The starting design is an antibody Fv directed at an N-acetyltransferase from Sphaerotilaceae. Every structure and binding outcome described here comes from a predictive model, not from measurement.

Target sequence: MNPPVQHNPDQNRFECSLQGALALCQYRRRDGGVDFVHTEVPEALSGQGVAAAMVRQALEWARSEGLSVRPLCSYVASYMRRHPETQDLLERGA

Starting design: VH: EVQLLESGGDLIQPGGSLRLSCAASGVTLSGYEMSWVRQAPGKGLEWVSIIYIDSYTGYADSVKGRFTISRDNSKNTLYLQMHSLRAEDTAVYYCARNSSTDGFGVWGKGTTVTVSS VL: DIVMTQSPSFLSASVGDRVTITCRASQGVYPFLAWYQQKPGKAPKLLIQATDTLASGVPSRFSGSGSGTEFTLTISSLQPEDFATYYCQQYLSDPLTFGQGTKVEIK

Binder residues are labelled VH or VL and numbered sequentially along each chain. The Fv sits across a target helix and the C-terminal stretch beyond it. VH Glu33 and Asp54 form salt bridges with target Arg81 and Arg82, respectively, while CDR-H3 lies along target Leu72 to Ser78. CDR-L3 meets target Arg81 and Gln87, and CDR-L1 reaches Pro71 and the tail.

## Variant 1: VH T101F

VH Thr101, in CDR-H3, rests against target Leu72. Relative to the starting design, T101F seems to leave predicted complex formation unaffected. The ring settles on target Pro71 and Ala77, but VH Ser100 loses its hold on the helix, so gains and losses may cancel. Threonine stays.

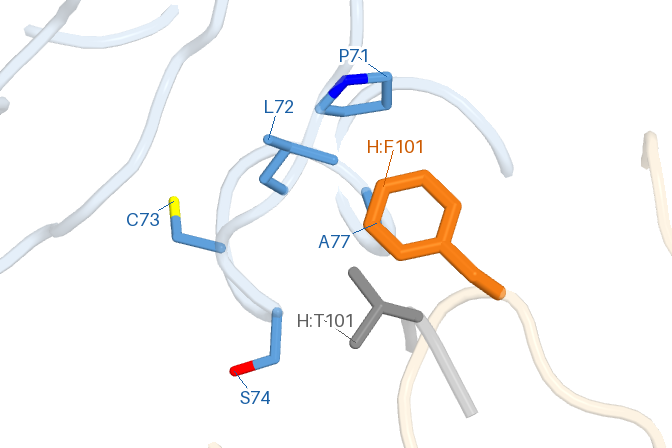
VH T101F beside target Pro71, Leu72, Cys73, Ser74 and Ala77, with the old side chain gray, the new one orange and target residues blue. Dashes in these pictures mark polar contacts in a single prediction; the description keeps to bonds found in a majority of the models.

## Variant 2: VH Y56D

VH Tyr56, in CDR-H2, lies against target Arg82. Introducing Y56D is predicted to raise binding. Aspartate makes a salt bridge with that arginine, and charge pairing probably suits it better than an aromatic face, even though backbone hydrogen bonds to target Arg81 are lost. This becomes the best design so far.

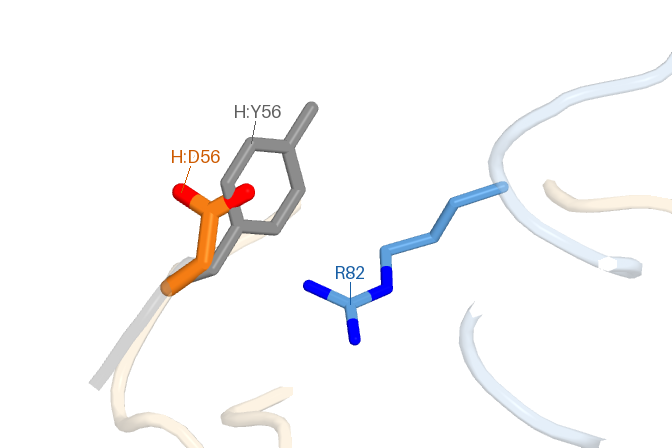
VH Y56D beside target Arg82.

## Variant 3: VH T101W + VL D94V

In the best design so far, VH Thr101 grazes target Pro71, and VL Asp94 in CDR-L3 pairs with target Arg81. Together the substitutions hurt predicted binding severely and are dropped. The pose shifts, with tryptophan on target Leu72 and Ala77 and valine making no lasting contact. The lost salt bridge is a plausible cause, though tryptophan's bulk may contribute.

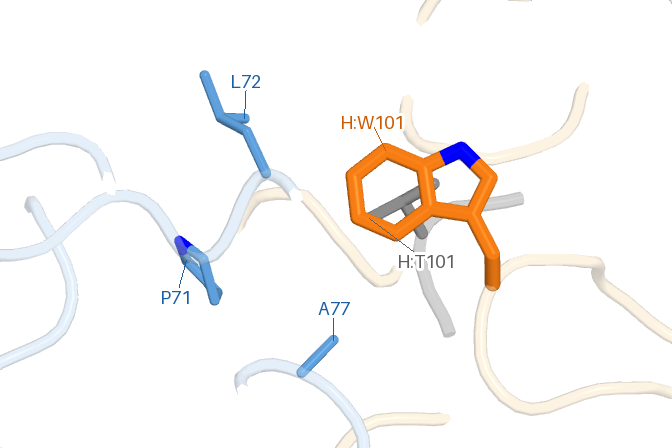
VH T101W beside target Pro71, Leu72 and Ala77.

## Variant 4: VH S100E

VH Ser100, in CDR-H3, contacts target Ala77. Against the best design so far, S100E appears neutral for modelled complex formation. Glutamate only brushes target Cys73 and Ser74 and finds no charged partner in this pose. Serine stays.

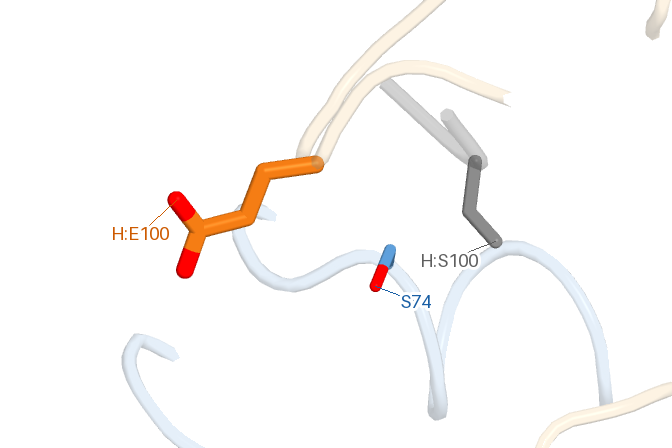
VH S100E beside target Ser74, with the old binder laid onto the new pose.

## Variant 5: VL L96F

VL Leu96, in CDR-L3, makes glancing contact with target Arg81. L96F is expected to lower binding sharply and is discarded. No reliable pose emerges, so there are no contacts to explain the loss, but a rigid ring may crowd the space around the arginine.

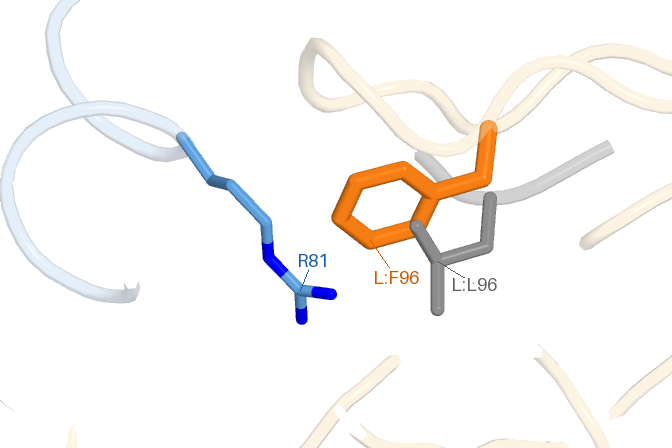
VL L96F beside target Arg81.

## Variant 6: VL Y30L + P31N

In CDR-L1, VL Tyr30 and Pro31 both lean on target Arg92, and Tyr30 adds a backbone hydrogen bond. The pair hurts predicted binding and is not kept. Leucine moves to target Leu90, while asparagine has no stable partner. Losing the grip on the tail probably matters, but either substitution could be responsible.

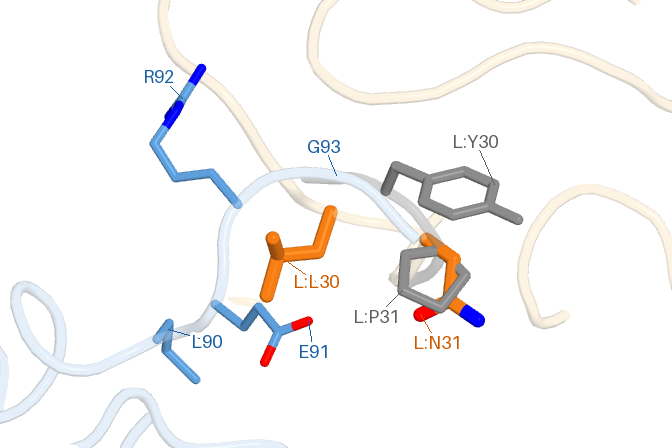
VL Y30L + P31N beside target Leu90, Glu91, Arg92 and Gly93, with the old binder laid onto the new pose.

## Variant 7: VH E33W

VH Glu33, in CDR-H1, hydrogen-bonds to target Ser78 and pairs with Arg81. Compared with the best design so far, E33W strongly disfavors the modelled complex, and no dependable pose is found. A large neutral ring cannot reproduce the carboxylate's interactions, which likely explains the loss. Glutamate stays.

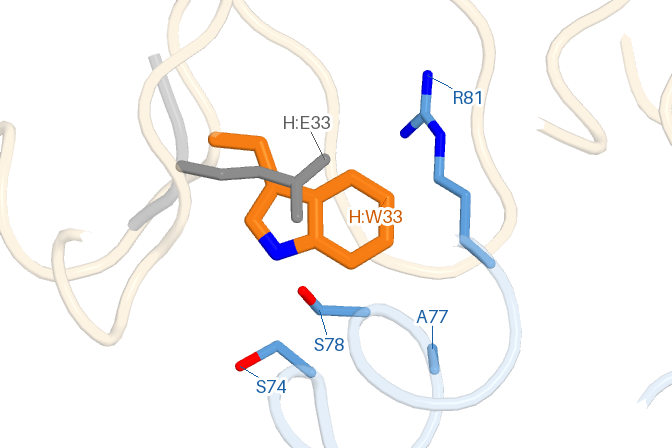
VH E33W beside target Ser74, Ala77, Ser78 and Arg81.

## Variant 8: VL Y30F + D94I

VL Tyr30 holds target Arg92, and VL Asp94 is salt-bridged to target Arg81. Introducing both substitutions greatly lowers predicted binding, so neither is kept. The complex has no well-defined pose. As in variant 3, a hydrophobic residue replaces Asp94, which points toward its charge without excluding a role for the tyrosine hydroxyl.

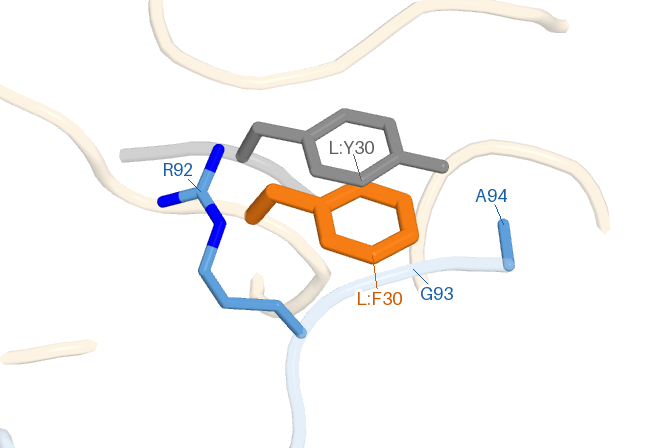
VL Y30F beside target Arg92, Gly93 and Ala94.

## Variant 9: VL L96S

VL Leu96 still sits at the edge of target Arg81. L96S hurts binding in the model and is set aside. Serine also just reaches the arginine, but CDR-L1 loses contacts with target Arg92. Taken with L96F, this suggests that leucine's size and shape support the surrounding loops.

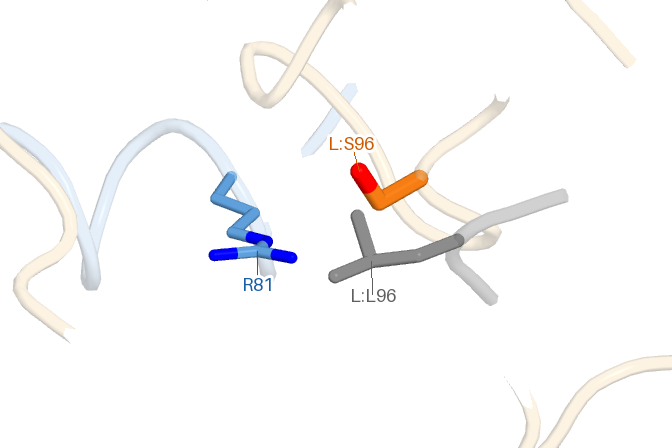
VL L96S beside target Arg81.

## Variant 10: VH D102G + VL F32L

VH Asp102, in CDR-H3, has no persistent target contact, and VL Phe32, in CDR-L1, rests on target Leu90. Relative to the best design so far, the pair seems to favor predicted complex formation. Leucine packs against target Pro71, glycine skims Ser74, and VH Ser99 and Ser100 gain backbone hydrogen bonds to Ser74. Smaller side chains may let CDR-H3 approach the start of the helix, though the credit cannot be divided. Both are carried forward.

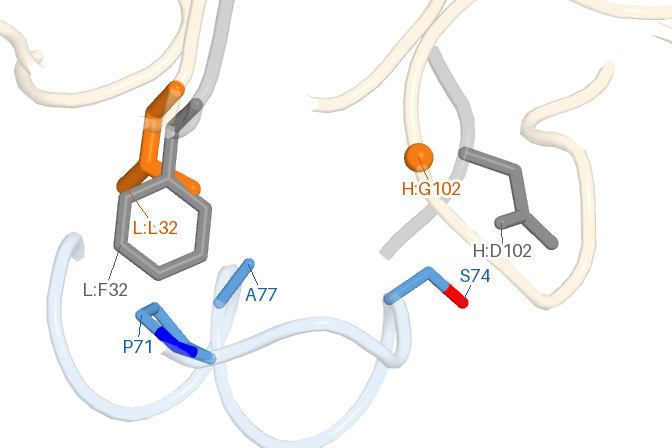
VL F32L + VH D102G beside target Pro71, Ser74 and Ala77, with the old binder laid onto the new pose.

## Variant 11: VH S100E

VH Ser100 now binds target Ser74 through backbone hydrogen bonds. Introducing S100E here is predicted to raise binding, and it is kept. Glutamate makes the same bonds, so the contacts do not explain the gain. The contrast with variant 4 suggests that its value depends on how the loop is seated.

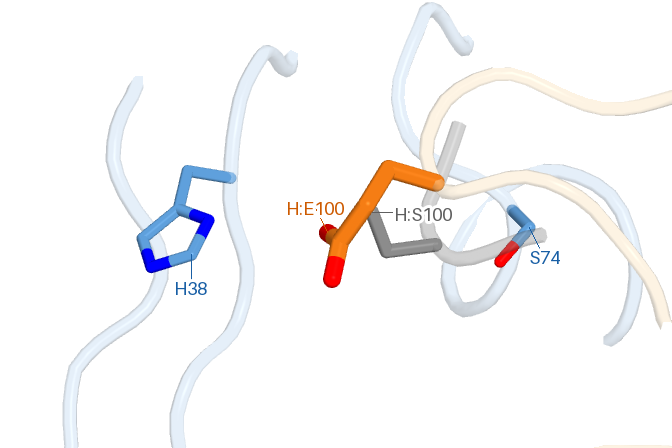
VH S100E beside target His38 and Ser74.

## Variant 12: VH E100S + T101L

VH Glu100 is hydrogen-bonded to target Ser74, and VH Thr101 lies on target Leu72. This combination hurts predicted binding and is dropped. Serine retains only part of the bonding to Ser74, while leucine keeps the Leu72 contact. Undoing the previous gain could account for the result without any penalty from leucine.

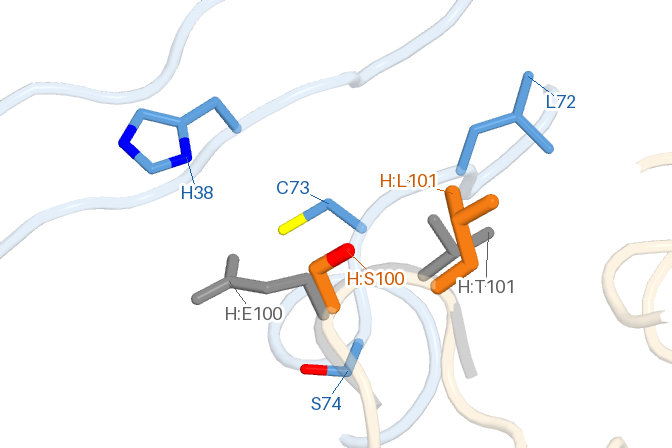
VH E100S + T101L beside target His38, Leu72, Cys73 and Ser74.

## Variant 13: VH T101R

VH Thr101 remains against target Leu72. Relative to the best design so far, T101R leaves modelled complex formation about the same. Arginine only skirts target Leu72, Cys73 and Ser74. Together with T101F, this suggests a position that tolerates quite different side chains without rewarding them. Threonine is retained.

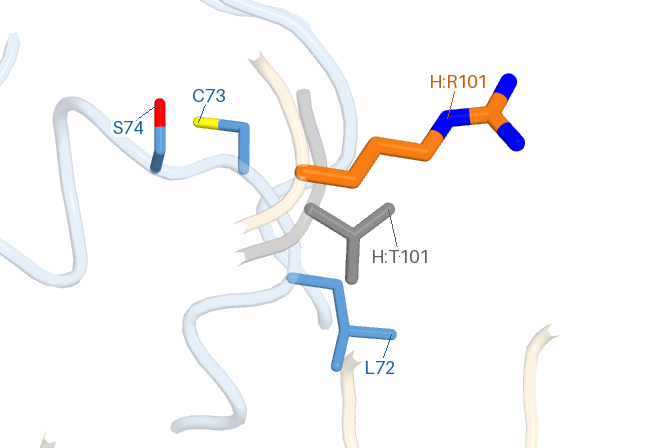
VH T101R beside target Leu72, Cys73 and Ser74.

## Variant 14: VH D54S + VL L92I

VH Asp54, in CDR-H2, pairs with target Arg82. VL Leu92, in CDR-L3, contacts target Gln87 and makes a backbone hydrogen bond to it. The substitutions are expected to lower binding steeply and are discarded. Serine offers Arg82 a hydrogen bond without the charge, and isoleucine leaves Gln87 for target Leu90. Either loss could drive the result.

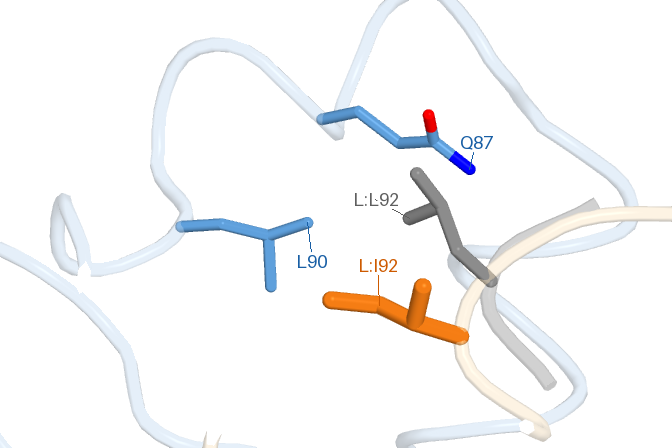
VL L92I beside target Gln87 and Leu90.

## Variant 15: VH G102S + VL Y30D

VH Gly102 lightly touches target Ser74, while VL Tyr30 covers target Glu91, Arg92 and Gly93. The pair hurts computed binding and is not adopted. Aspartate gains a salt bridge with target Arg92 and hydrogen bonds along the tail, serine grazes the stretch from Pro71 to Ala77, and VL Pro31 leaves target Pro71. Crowding in CDR-H3 or loss of the ring may outweigh the new charge pair.

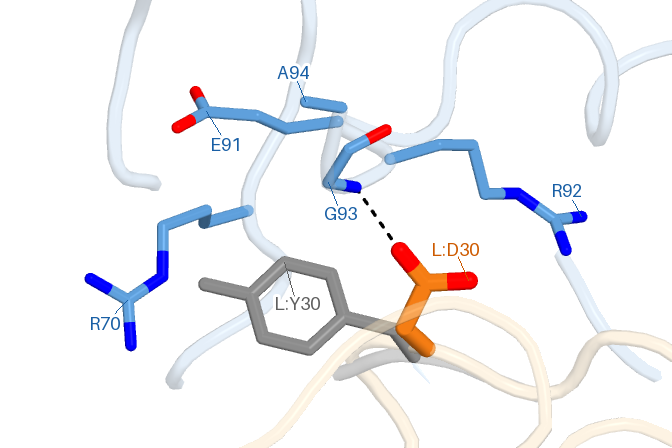
VL Y30D beside target Arg70, Glu91, Arg92, Gly93 and Ala94.

## Variant 16: VH I53T + VL T53I

VH Ile53, in CDR-H2, packs against target Tyr75, whereas VL Thr53, in CDR-L2, has no regular partner. Compared with the best design so far, the pair appears to favor the predicted complex, and both are kept. VH Thr53 has little contact with Tyr75, but VL Ile53 now packs against target Leu72. That hydrophobic contact is the likelier source of the gain, although neither substitution is tested alone.

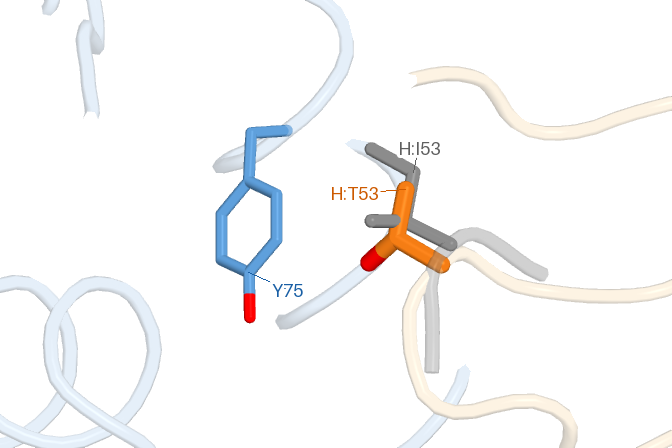
VH I53T beside target Tyr75.

## Variant 17: VH E33Y + VL Y30F

VH Glu33 binds target Ser78 and Arg81. VL Tyr30 now hydrogen-bonds to target Arg70 and lies across Arg70, Glu91 and Gly93. Introducing the pair is predicted to lower binding, so it is dropped. The new tyrosine rests on target Tyr75 and Ser78 without a salt bridge, and phenylalanine keeps only Glu91. Both trade polar bonds for packing, and either trade may be costly.

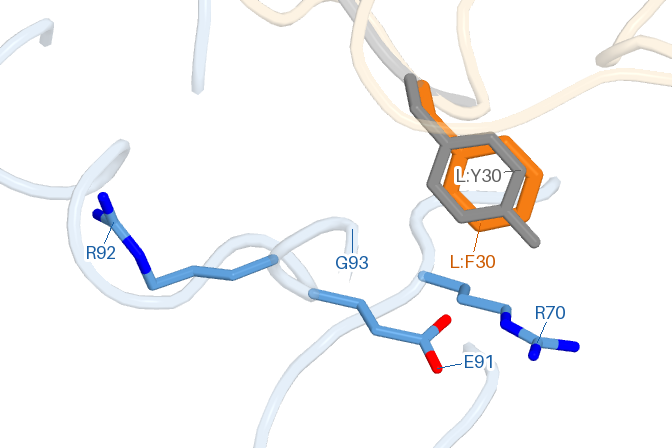
VL Y30F beside target Arg70, Glu91, Arg92 and Gly93.

## Variant 18: VH G102S

VH Gly102 sits just within reach of target Ser74. On its own, G102S hurts predicted binding, and glycine stays. Serine makes only faint contact with target Cys73, Ser74 and Ala77. The loop may need glycine's small size or backbone freedom, which could also explain variant 15.

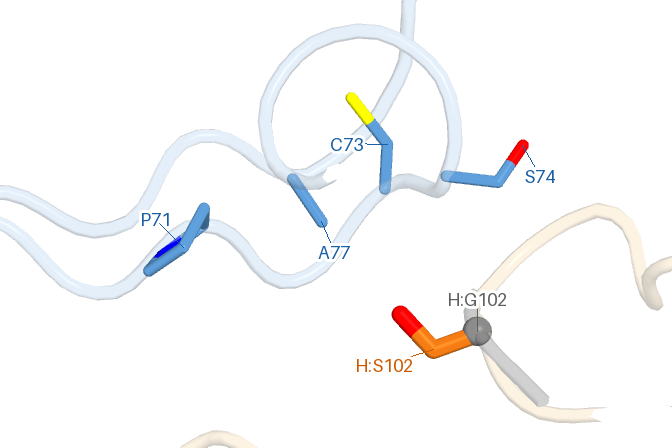
VH G102S beside target Pro71, Cys73, Ser74 and Ala77.

## The resulting design

The best design overall is variant 16, carrying VH I53T + Y56D + S100E + D102G and VL F32L + T53I. Its predicted binding is far better than that of the starting design, and its interface is modelled with confidence.

Final design: VH: EVQLLESGGDLIQPGGSLRLSCAASGVTLSGYEMSWVRQAPGKGLEWVSIIYTDSDTGYADSVKGRFTISRDNSKNTLYLQMHSLRAEDTAVYYCARNSETGGFGVWGKGTTVTVSS VL: DIVMTQSPSFLSASVGDRVTITCRASQGVYPLLAWYQQKPGKAPKLLIQATDILASGVPSRFSGSGSGTEFTLTISSLQPEDFATYYCQQYLSDPLTFGQGTKVEIK

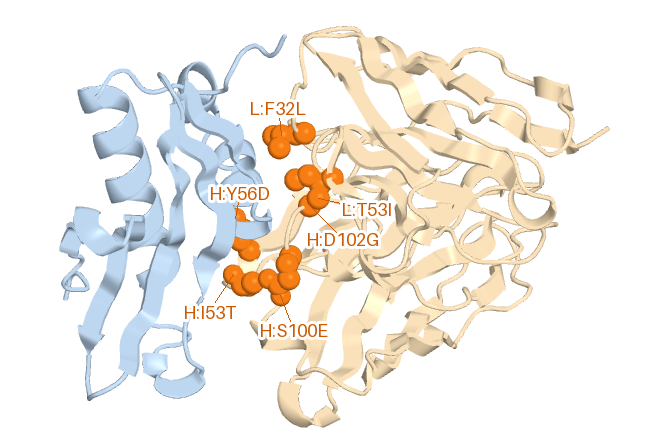
The whole final complex, with the target pale blue, the binder pale orange and side chains that differ from the start as orange spheres.

## What this target wants

The predictions favor acidic side chains around the arginines of the target helix: VH Glu33 and VL Asp94 for Arg81, and VH Asp54 and Asp56 for Arg82. Single substitutions support Glu33 and Asp56, while the evidence for the others comes from paired changes.

At target Ser74, the model prefers a close CDR-H3 that bonds through its backbone, with glutamate at VH 100 and glycine at VH 102. VH 101 is more permissive. Aliphatic side chains appear to suit target Pro71 and Leu72, as VL Leu32 and Ile53 illustrate. VL Tyr30 spans target Arg70 and the tail, and VL Leu92 holds Gln87, though neither is tested in isolation.

The predictions argue against replacing the acids with neutral residues, adding a side chain at VH 102, or making VL Leu96 aromatic or small and polar, however slight its direct contact looks.